Editing a nanobody against a phage glutaredoxin

The starting design was a nanobody that sat against a glutaredoxin from an unclassified Caudoviricetes phage, holding it mainly through the CDR2 and CDR3 loops. Every structure and binding effect described here was predicted by modelling, with nothing measured.

Target sequence: MCYTLRADALFFMFEIYSKTGCGYCDRLMEFMDSRGIEYTEKKLGEDFIVEEFVNTFGRGSTFPRVKHDGELIGGMRETVLFLKQNNYV

Starting nanobody: QVQLQESGGGLVQAGSSLRLACAATGSSVSDYDIGWYRQAPGKQRGMVAIIMFGGITFYADSVKGRFTISRDNAKNTVYLQMNSLKPEDTATYYCHAESEGSYGLDSTEYGYWGQGTQVTVSS

A model of the two together, with the target as the first chain:
């Protein structure tokens, strides 16, 4: 059990892997903010590098990539479907 | 490649309604997430409304309850119904199409834009 004041204490929530200039990333976070859905943003060049992204998500992956409770949901479309199916919307 | 053509702009009085259309050619609108953006002189272009896969919609706070985005796959067209128009809605309105492929590691350009349609709301 992990008790921290950082987003890591919320790691059973959403993690959003983003990059600067990503409209999907911005919209997803804006939507989640408006609904009070907690998440941690991890930004390319600040929180991870390209090699880490490829190793974690695979070559050819697009932004965003989203995990929920440590499990990969997928990209923007998979995340939107996940939120809809789990009554976050 | 998708090409987008906006229509339906014009000069209207405050309180009026207007319906913008974004007609697509070259690809199906169902292959894209389609959005409306607007830009007034001296301001940055901002999101107005987006309709995504599965029918999920997003709206700017300033237009919630007044504007409705919809998609007609048979006509390959996305509409923006604009009700209770205000002078501050005056802007050039742009249609934009994007997909997951728009946001790869190597991407430097994001989606496809129409040429814009002017909406002017007089008080």
């Amino acid at each position: 059990m992990c008790y921290t004041l950082r987003a890591d204490a919320l790691f059973f929530m959403f993690e959003i892997y983003s990059k600067t200039g990503c409209g999907y990333c911005d919209r997803l976070m804006e939507f989640m903010d408006s609904r009070g859905i907690e998440y941690t943003e991890k930004k390319l060049g600040e929180d991870f590098i390209v090699e880490e992204f490829v190793n974690t998500f695979g070559r050819g992956s697009t932004f965003p990539r989203v995990k929920h409770d440590g499990e990969l949901i997928g990209g923007m479309r998979e995340t939107v479907l996940f939120l809809k199916q789990n009554n976050y919307v | 490649q998708v090409q987008l053509q906006e229509s339906g702009g014009g000069l209207v009085q405050a309180g009026s309604s207007l319906r913008l259309a974004c007609a697509a050619t070259g690809s199906s609108v169902s292959d894209y997430d389609i959005g409306w953006y607007r830009q007034a002189p001296g301001k940055q272009r901002g999101m107005v409304a987006i309709i995504m896969f599965g029918g999920i919609t997003f709206y700017a706070d300033s237009v919630k309850g007044r504007f409705t985005i919809s998609r007609d796959n048979a006509k390959n067209t996305v509409y923006l119904q604009m009700n209770s128009l205000k002078p501050e809605d005056t802007a050039t309105y742009y249609c934009h199409a994007e997909s997951e492929g728009s946001y790869g590691l190597d991407s430097t350009e994001y989606g496809y834009w129409g040429q814009g349609t002017q909406v002017t709301v007089s008080s």

Numbering runs sequentially along each chain, without an antibody scheme. The binder's CDR2 laid M52, F53 and I56 against a target helix carrying M76, R77, V80 and L81. On another helix, target Y24 hydrogen-bonded to binder D33 in CDR1, while target R27 formed a salt bridge with binder E98. Further along CDR3, Y103, G104 and L105 reached a patch around target K19, C22 and F63. Each trial edited the working design, meaning the best nanobody so far.

Trial 1 made E100R + G104K, and predicted binding was weaker. Both sit in CDR3, where E100 had hydrogen-bonded to the backbone of target R77, and G104 had used its own backbone to bond to target K19. The variant had no reliable pose. Placing positive charges beside two positive target residues may have outweighed removing E100's repulsion with target E78.

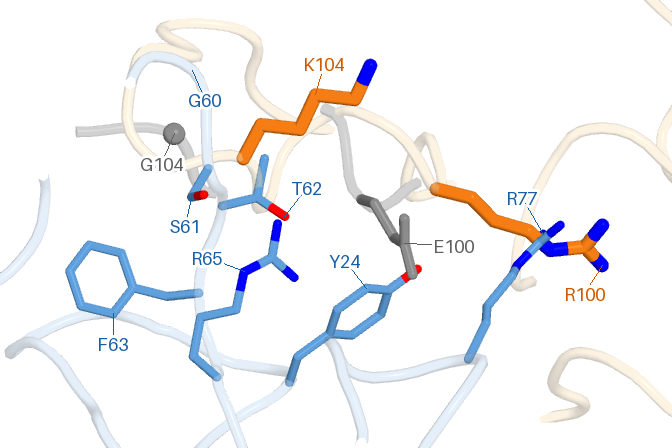
E100R + G104K overlaid on the earlier pose near target Y24, T62 and R77, with old side chains gray, new ones orange and target residues blue. Only one of the repeated predictions is pictured each time, with dashes for its possible hydrogen bonds; a bond that most other predictions lack is treated as absent in the text.

With Y32H + F53I + S107G in trial 2, the modelled interface deteriorated. Y32 and S107 had only grazed the target, whereas binder F53 had rested on target R77 and L81. Losing that broad ring is a plausible cause, though the model could not place the variant with confidence.

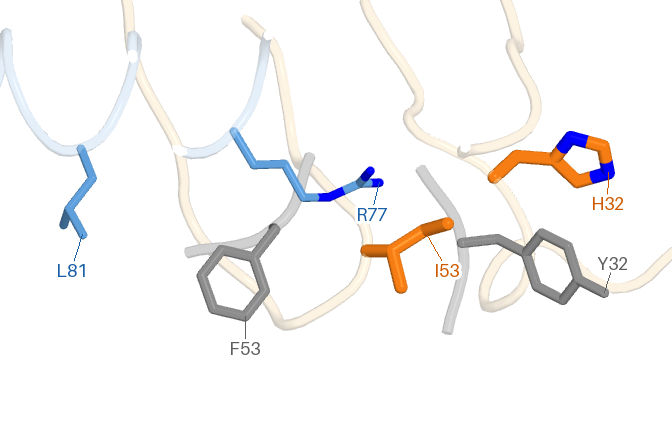
F53I and Y32H beside target R77 and L81.

Trial 3, Y103F + L105F + Y110T, greatly reduced predicted binding. In CDR3, Y103 had covered target C22, G23 and Y24, L105 had nestled against target V50, F53 and F63, and Y110 had touched target G21. The edits removed a hydroxyl, enlarged the leucine and shrank Y110 all at once, and no dependable pose remained to tell their effects apart.

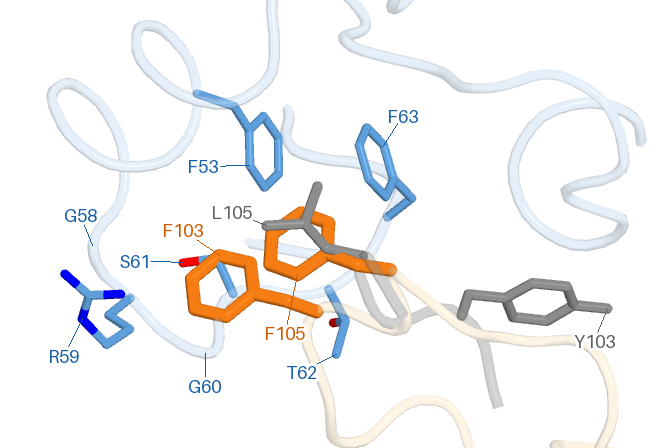
Y103F and L105F overlaid on the earlier pose near target F53, T62 and F63.

Trial 4 tried S30T + Y103F + G104D, and the modelled interaction got weaker. S30 in CDR1 had been marginal, which points toward the CDR3 pair. Aspartate might seem a good partner for target K19, but glycine allows backbone shapes that other residues resist. With the pose uncertain, that explanation stayed tentative.

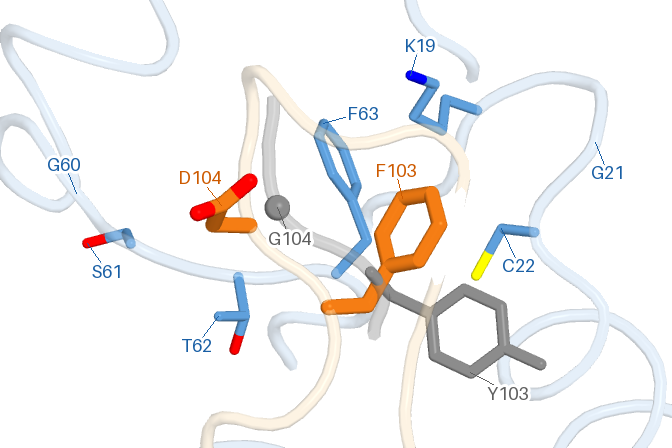
Y103F and G104D near target K19, C22 and F63.

In trial 5, G54L + S99T + E109A improved the modelled interface. Position 54 in CDR2 went from brushing target K84 to lying against both L81 and K84. T99 still only skimmed target Y24, and position 109 made no lasting contact either way. Binder M52 gained target Y24, while binder D33 lost its salt bridge to target R77. Leucine covering more of the helix is the likeliest benefit, although it was never tested alone. All three edits entered the working design.

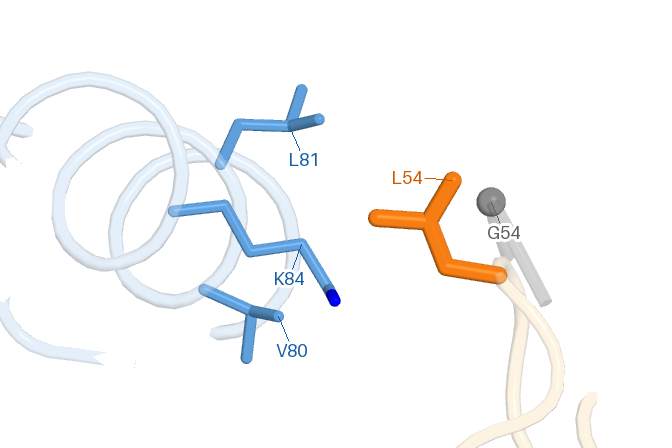
G54L beside target V80, L81 and K84.

Predicted binding was much weaker after trial 6, D33E + E100T. Both original residues had pressed on target Y24, with D33 also hydrogen-bonding to it and E100 bonding to the backbone of target M76 and R77. No convincing pose emerged. Lengthening one side chain and shortening the other may have put their polar ends out of register.

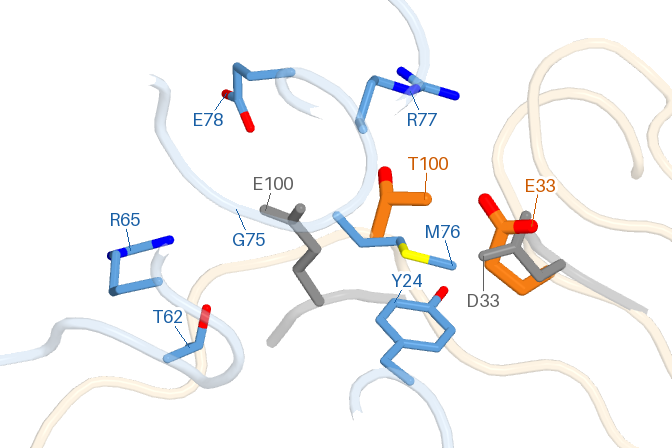
E100T and D33E overlaid on the earlier pose near target Y24, M76 and R77.

Trial 7 combined F53Y + I56V + E100N, and the modelled interface deteriorated sharply. Binder F53 and I56 had shared target V80, so the edits brought a hydroxyl to a greasy patch and trimmed its cover. Asparagine also shortened the reach of position 100. These looked like mild changes, yet the variant could not be placed reliably.

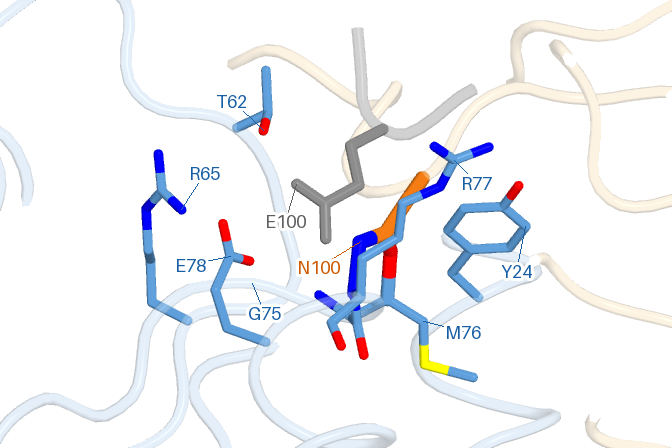
E100N near target Y24, M76, R77 and E78.

E98T + G104P, in trial 8, made the modelled interaction far weaker. Threonine could not reproduce E98's salt bridge with target R27, and proline restricts the backbone that G104 had presented to target K19. Either could explain why the pose became uncertain.

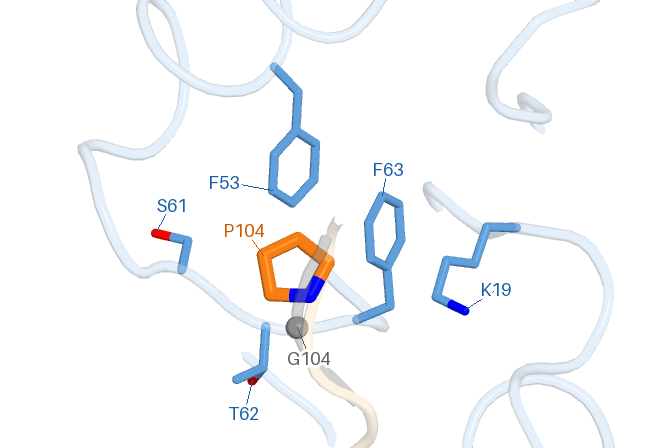
G104P near target K19, T62 and F63.

Trial 9 paired E100R + L105T, and predicted binding fell steeply. Arginine again replaced the glutamate beside target R77, while a small polar residue replaced the leucine lying on target V50, F53 and F63. The model gave no trustworthy pose, but threonine would be expected to cover that hydrophobic patch poorly.

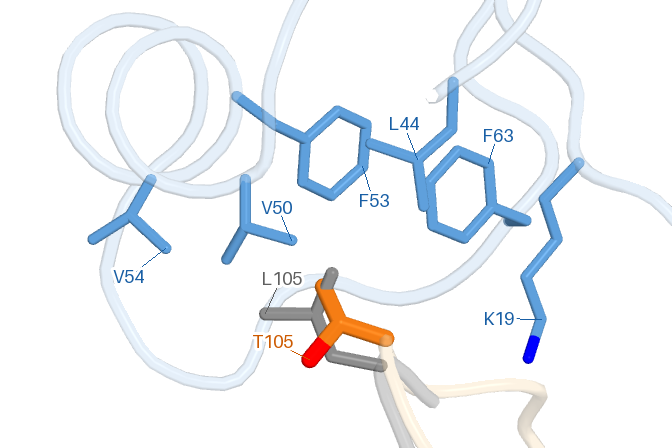
L105T near target V50, F53 and F63.

For S30G + F58R in trial 10, predicted binding was reduced. S30 had hardly met the target, but F58 in CDR2 had leaned on target R27 and F31. An arginine there could repel R27, though no firm pose was available to show it.

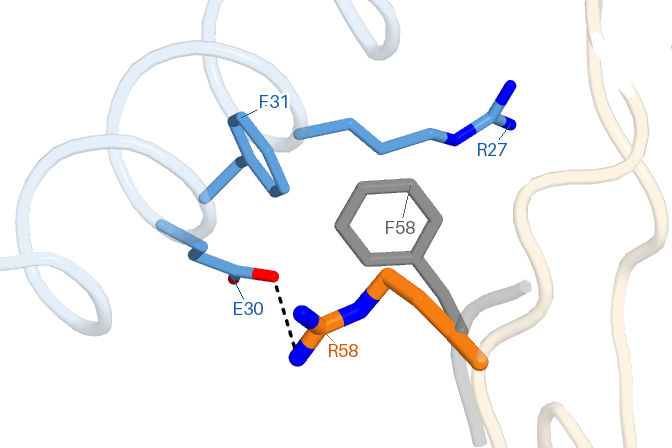
F58R beside target R27, E30 and F31.

Trial 11 introduced G101R + G111R, and predicted binding was stronger. Neither CDR3 arginine kept a steady hold on the target. Binder E100, however, exchanged its bonds to the backbone of target M76 and R77 for a hydrogen bond to target T62 and a backbone bond to target Y24. Replacing glycines may have reshaped the loop, but the contacts do not clearly explain the gain. Both edits were carried forward.

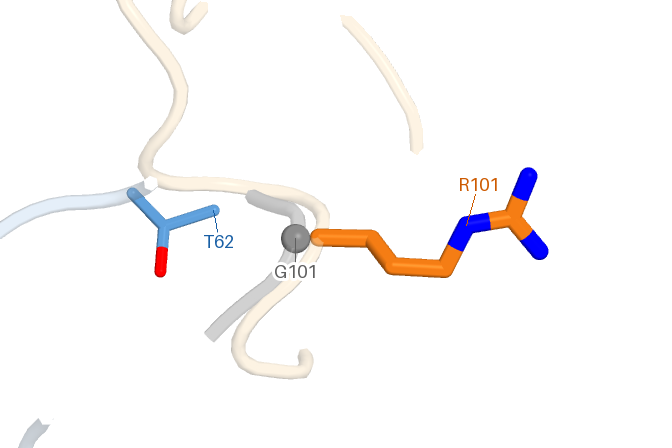
G101R near target T62.

The modelled interface deteriorated greatly in trial 12, with I56R + F58D + Y103S. Two charges replaced hydrophobic CDR2 residues that had met target V80 and F31, with the aspartate near target E30. Serine removed the ring that had covered target C22, G23 and Y24 and by now hydrogen-bonded to target R27. No credible pose survived, and the blame could not be divided.

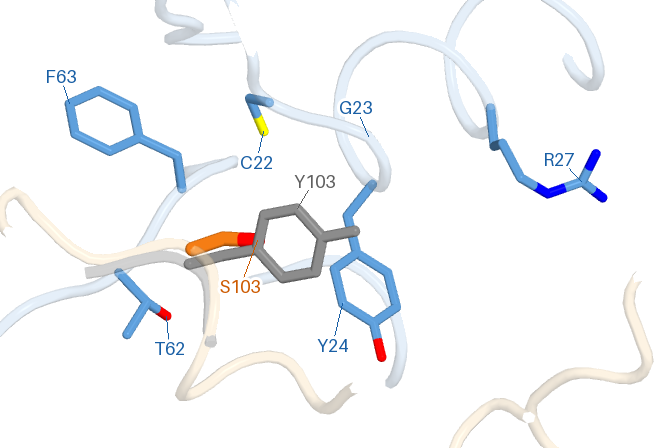
Y103S near target C22, G23, Y24 and R27.

Trial 13 made I56L + F58P, and the modelled interaction got stronger. L56 kept the contact with target V80, while P58 kept target R27 but gave up E30 and F31. Binder L54 now reached target V80 as well, although binder M52 left target M76 and binder E100 lost its backbone bond to target Y24. Perhaps CDR2 settled better on the helix; the ring at 58 was evidently dispensable in this pairing. The working design took both edits.

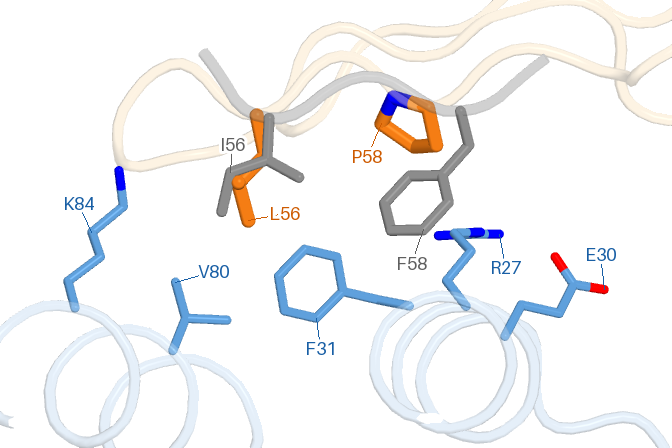
F58P and I56L near target R27, F31 and V80.

After I50V + S107N in trial 14, predicted binding was essentially unchanged. The shorter V50 in CDR2 drew back from target R27, while N107 in CDR3 came to rest on target K19. Target R27 also lost its hydrogen bond to binder Y103 and gained one to framework Y37. The exchanges seemed to cancel, and neither edit was kept.

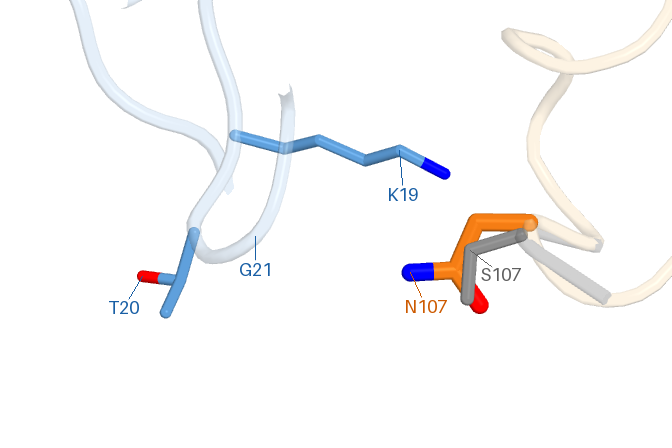
S107N beside target K19, T20 and G21.

Trial 15, L56I + E98D + L105R, left predicted binding far weaker, with no secure pose. Isoleucine had served at 56 before, making the other edits likelier causes. Aspartate may have been too short for the salt bridge to target R27, and arginine brought charge to where leucine had met target V50 and F63.

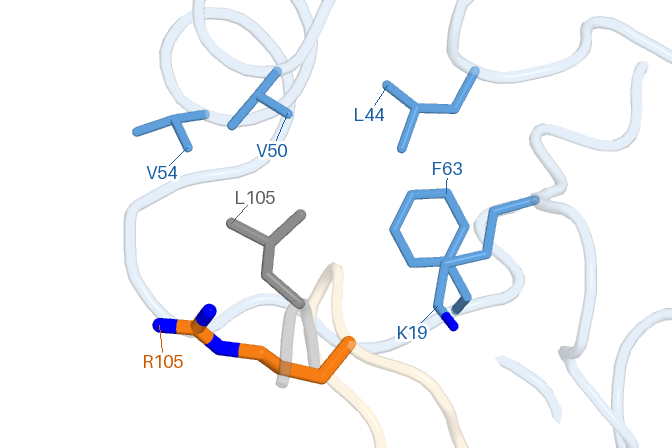
L105R near target K19, V50 and F63.

With L54P + G104Y in trial 16, the modelled interaction weakened greatly. P54 only grazed target K84, where leucine had covered V80 and L81, and binder F53 and L56 both lost target V80. Y104 found target G60 and T62, but the backbone bond to K19 was gone. The new ring contacts apparently could not repay those losses.

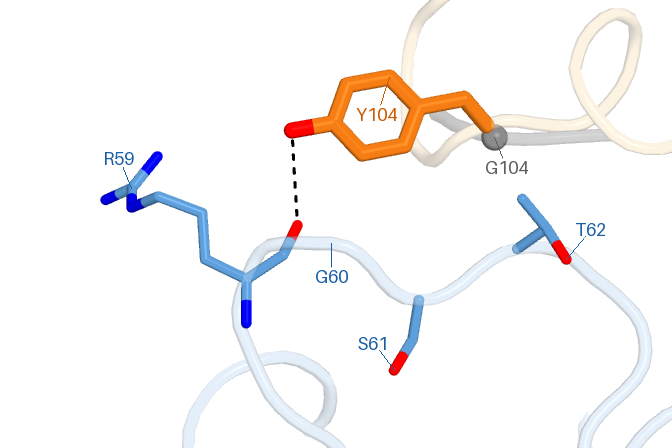
G104Y beside target G60, S61 and T62.

Trial 17 tested F53P + E100R, and predicted binding was heavily reduced. Binder F53 had by then spanned target Y24, M76, R77 and V80, far more than proline could plausibly cover. Arginine displaced the glutamate bonded to target T62. As with the earlier E100R variants, the pose was unresolved.

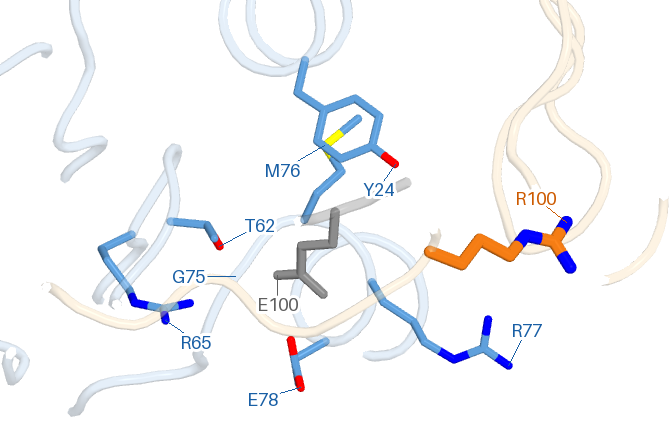
E100R overlaid on the earlier pose near target Y24, T62, R77 and E78.

In trial 18, D33I + E98Y made the modelled interface much worse. The edits removed the acids that had hydrogen-bonded to target Y24 and paired with target R27. The model could not settle on a pose, which fits a need for polar partners here.

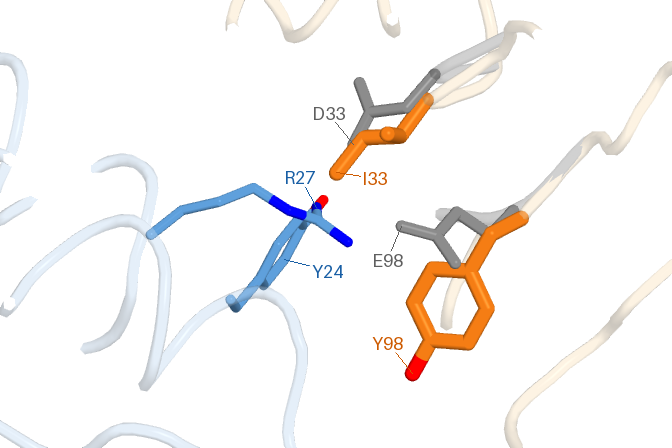
D33I and E98Y overlaid on the earlier pose beside target Y24 and R27.

Trial 19 made T99F + G104N, and predicted binding was far weaker. F99 found no steady partner, and N104 merely brushed target K19, T62 and F63 in place of glycine's backbone bond. The nanobody shifted, with binder D33 and M52 both losing target Y24. Added bulk in CDR3 may have pushed it out of position.

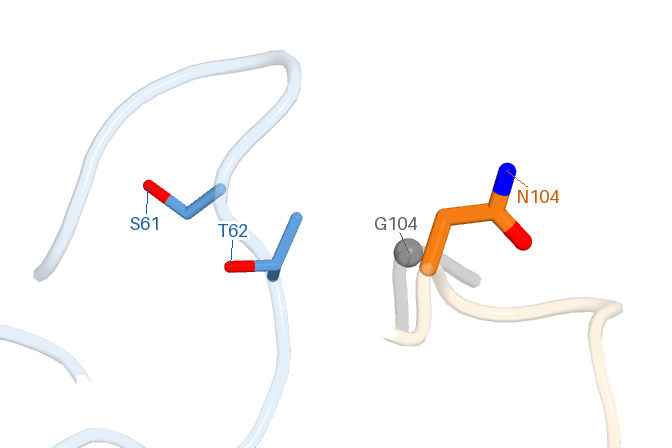
G104N near target S61 and T62.

The best design overall came from trial 13 and carried G54L + I56L + F58P + S99T + G101R + E109A + G111R. Its interface was modelled with confidence, and its predicted binding was far stronger than at the start.

Final nanobody: QVQLQESGGGLVQAGSSLRLACAATGSSVSDYDIGWYRQAPGKQRGMVAIIMFLGLTPYADSVKGRFTISRDNAKNTVYLQMNSLKPEDTATYYCHAETERSYGLDSTAYRYWGQGTQVTVSS

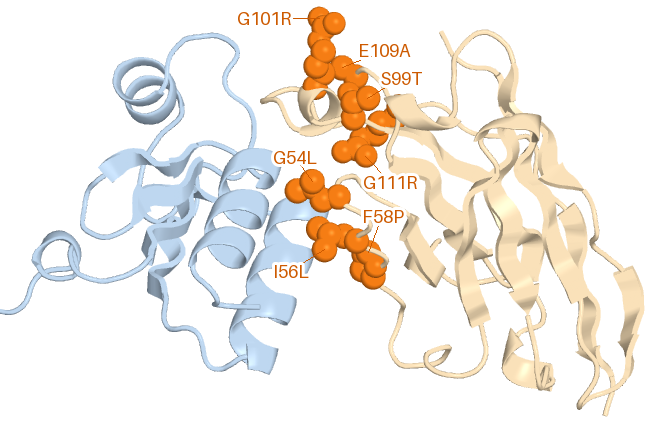
The final complex, with the target pale blue, the binder pale orange and side chains that differ from the start as orange spheres.

For this target, the predictions favor hydrophobic cover on the helix from M76 to L81, supplied by phenylalanine at binder position 53 and leucines at 54 and 56. They favor aspartate at binder 33 for target Y24, glutamate at 98 for target R27, and glutamate at 100 for target T62, despite nearby target E78. At the CDR3 tip, they favor tyrosine at 103 over target C22 to Y24, glycine at 104 beside target K19, and leucine at 105 against target V50 and F63.

Because edits came in groups, these preferences are inferences. Binder position 58 accepted proline, and 101 and 111 accepted arginine without steady target contact. The predictions argue against charges at 56, 58 or 105, proline at 53 or 54, resizing or replacing the three acids, and any of the side chains tried at 104.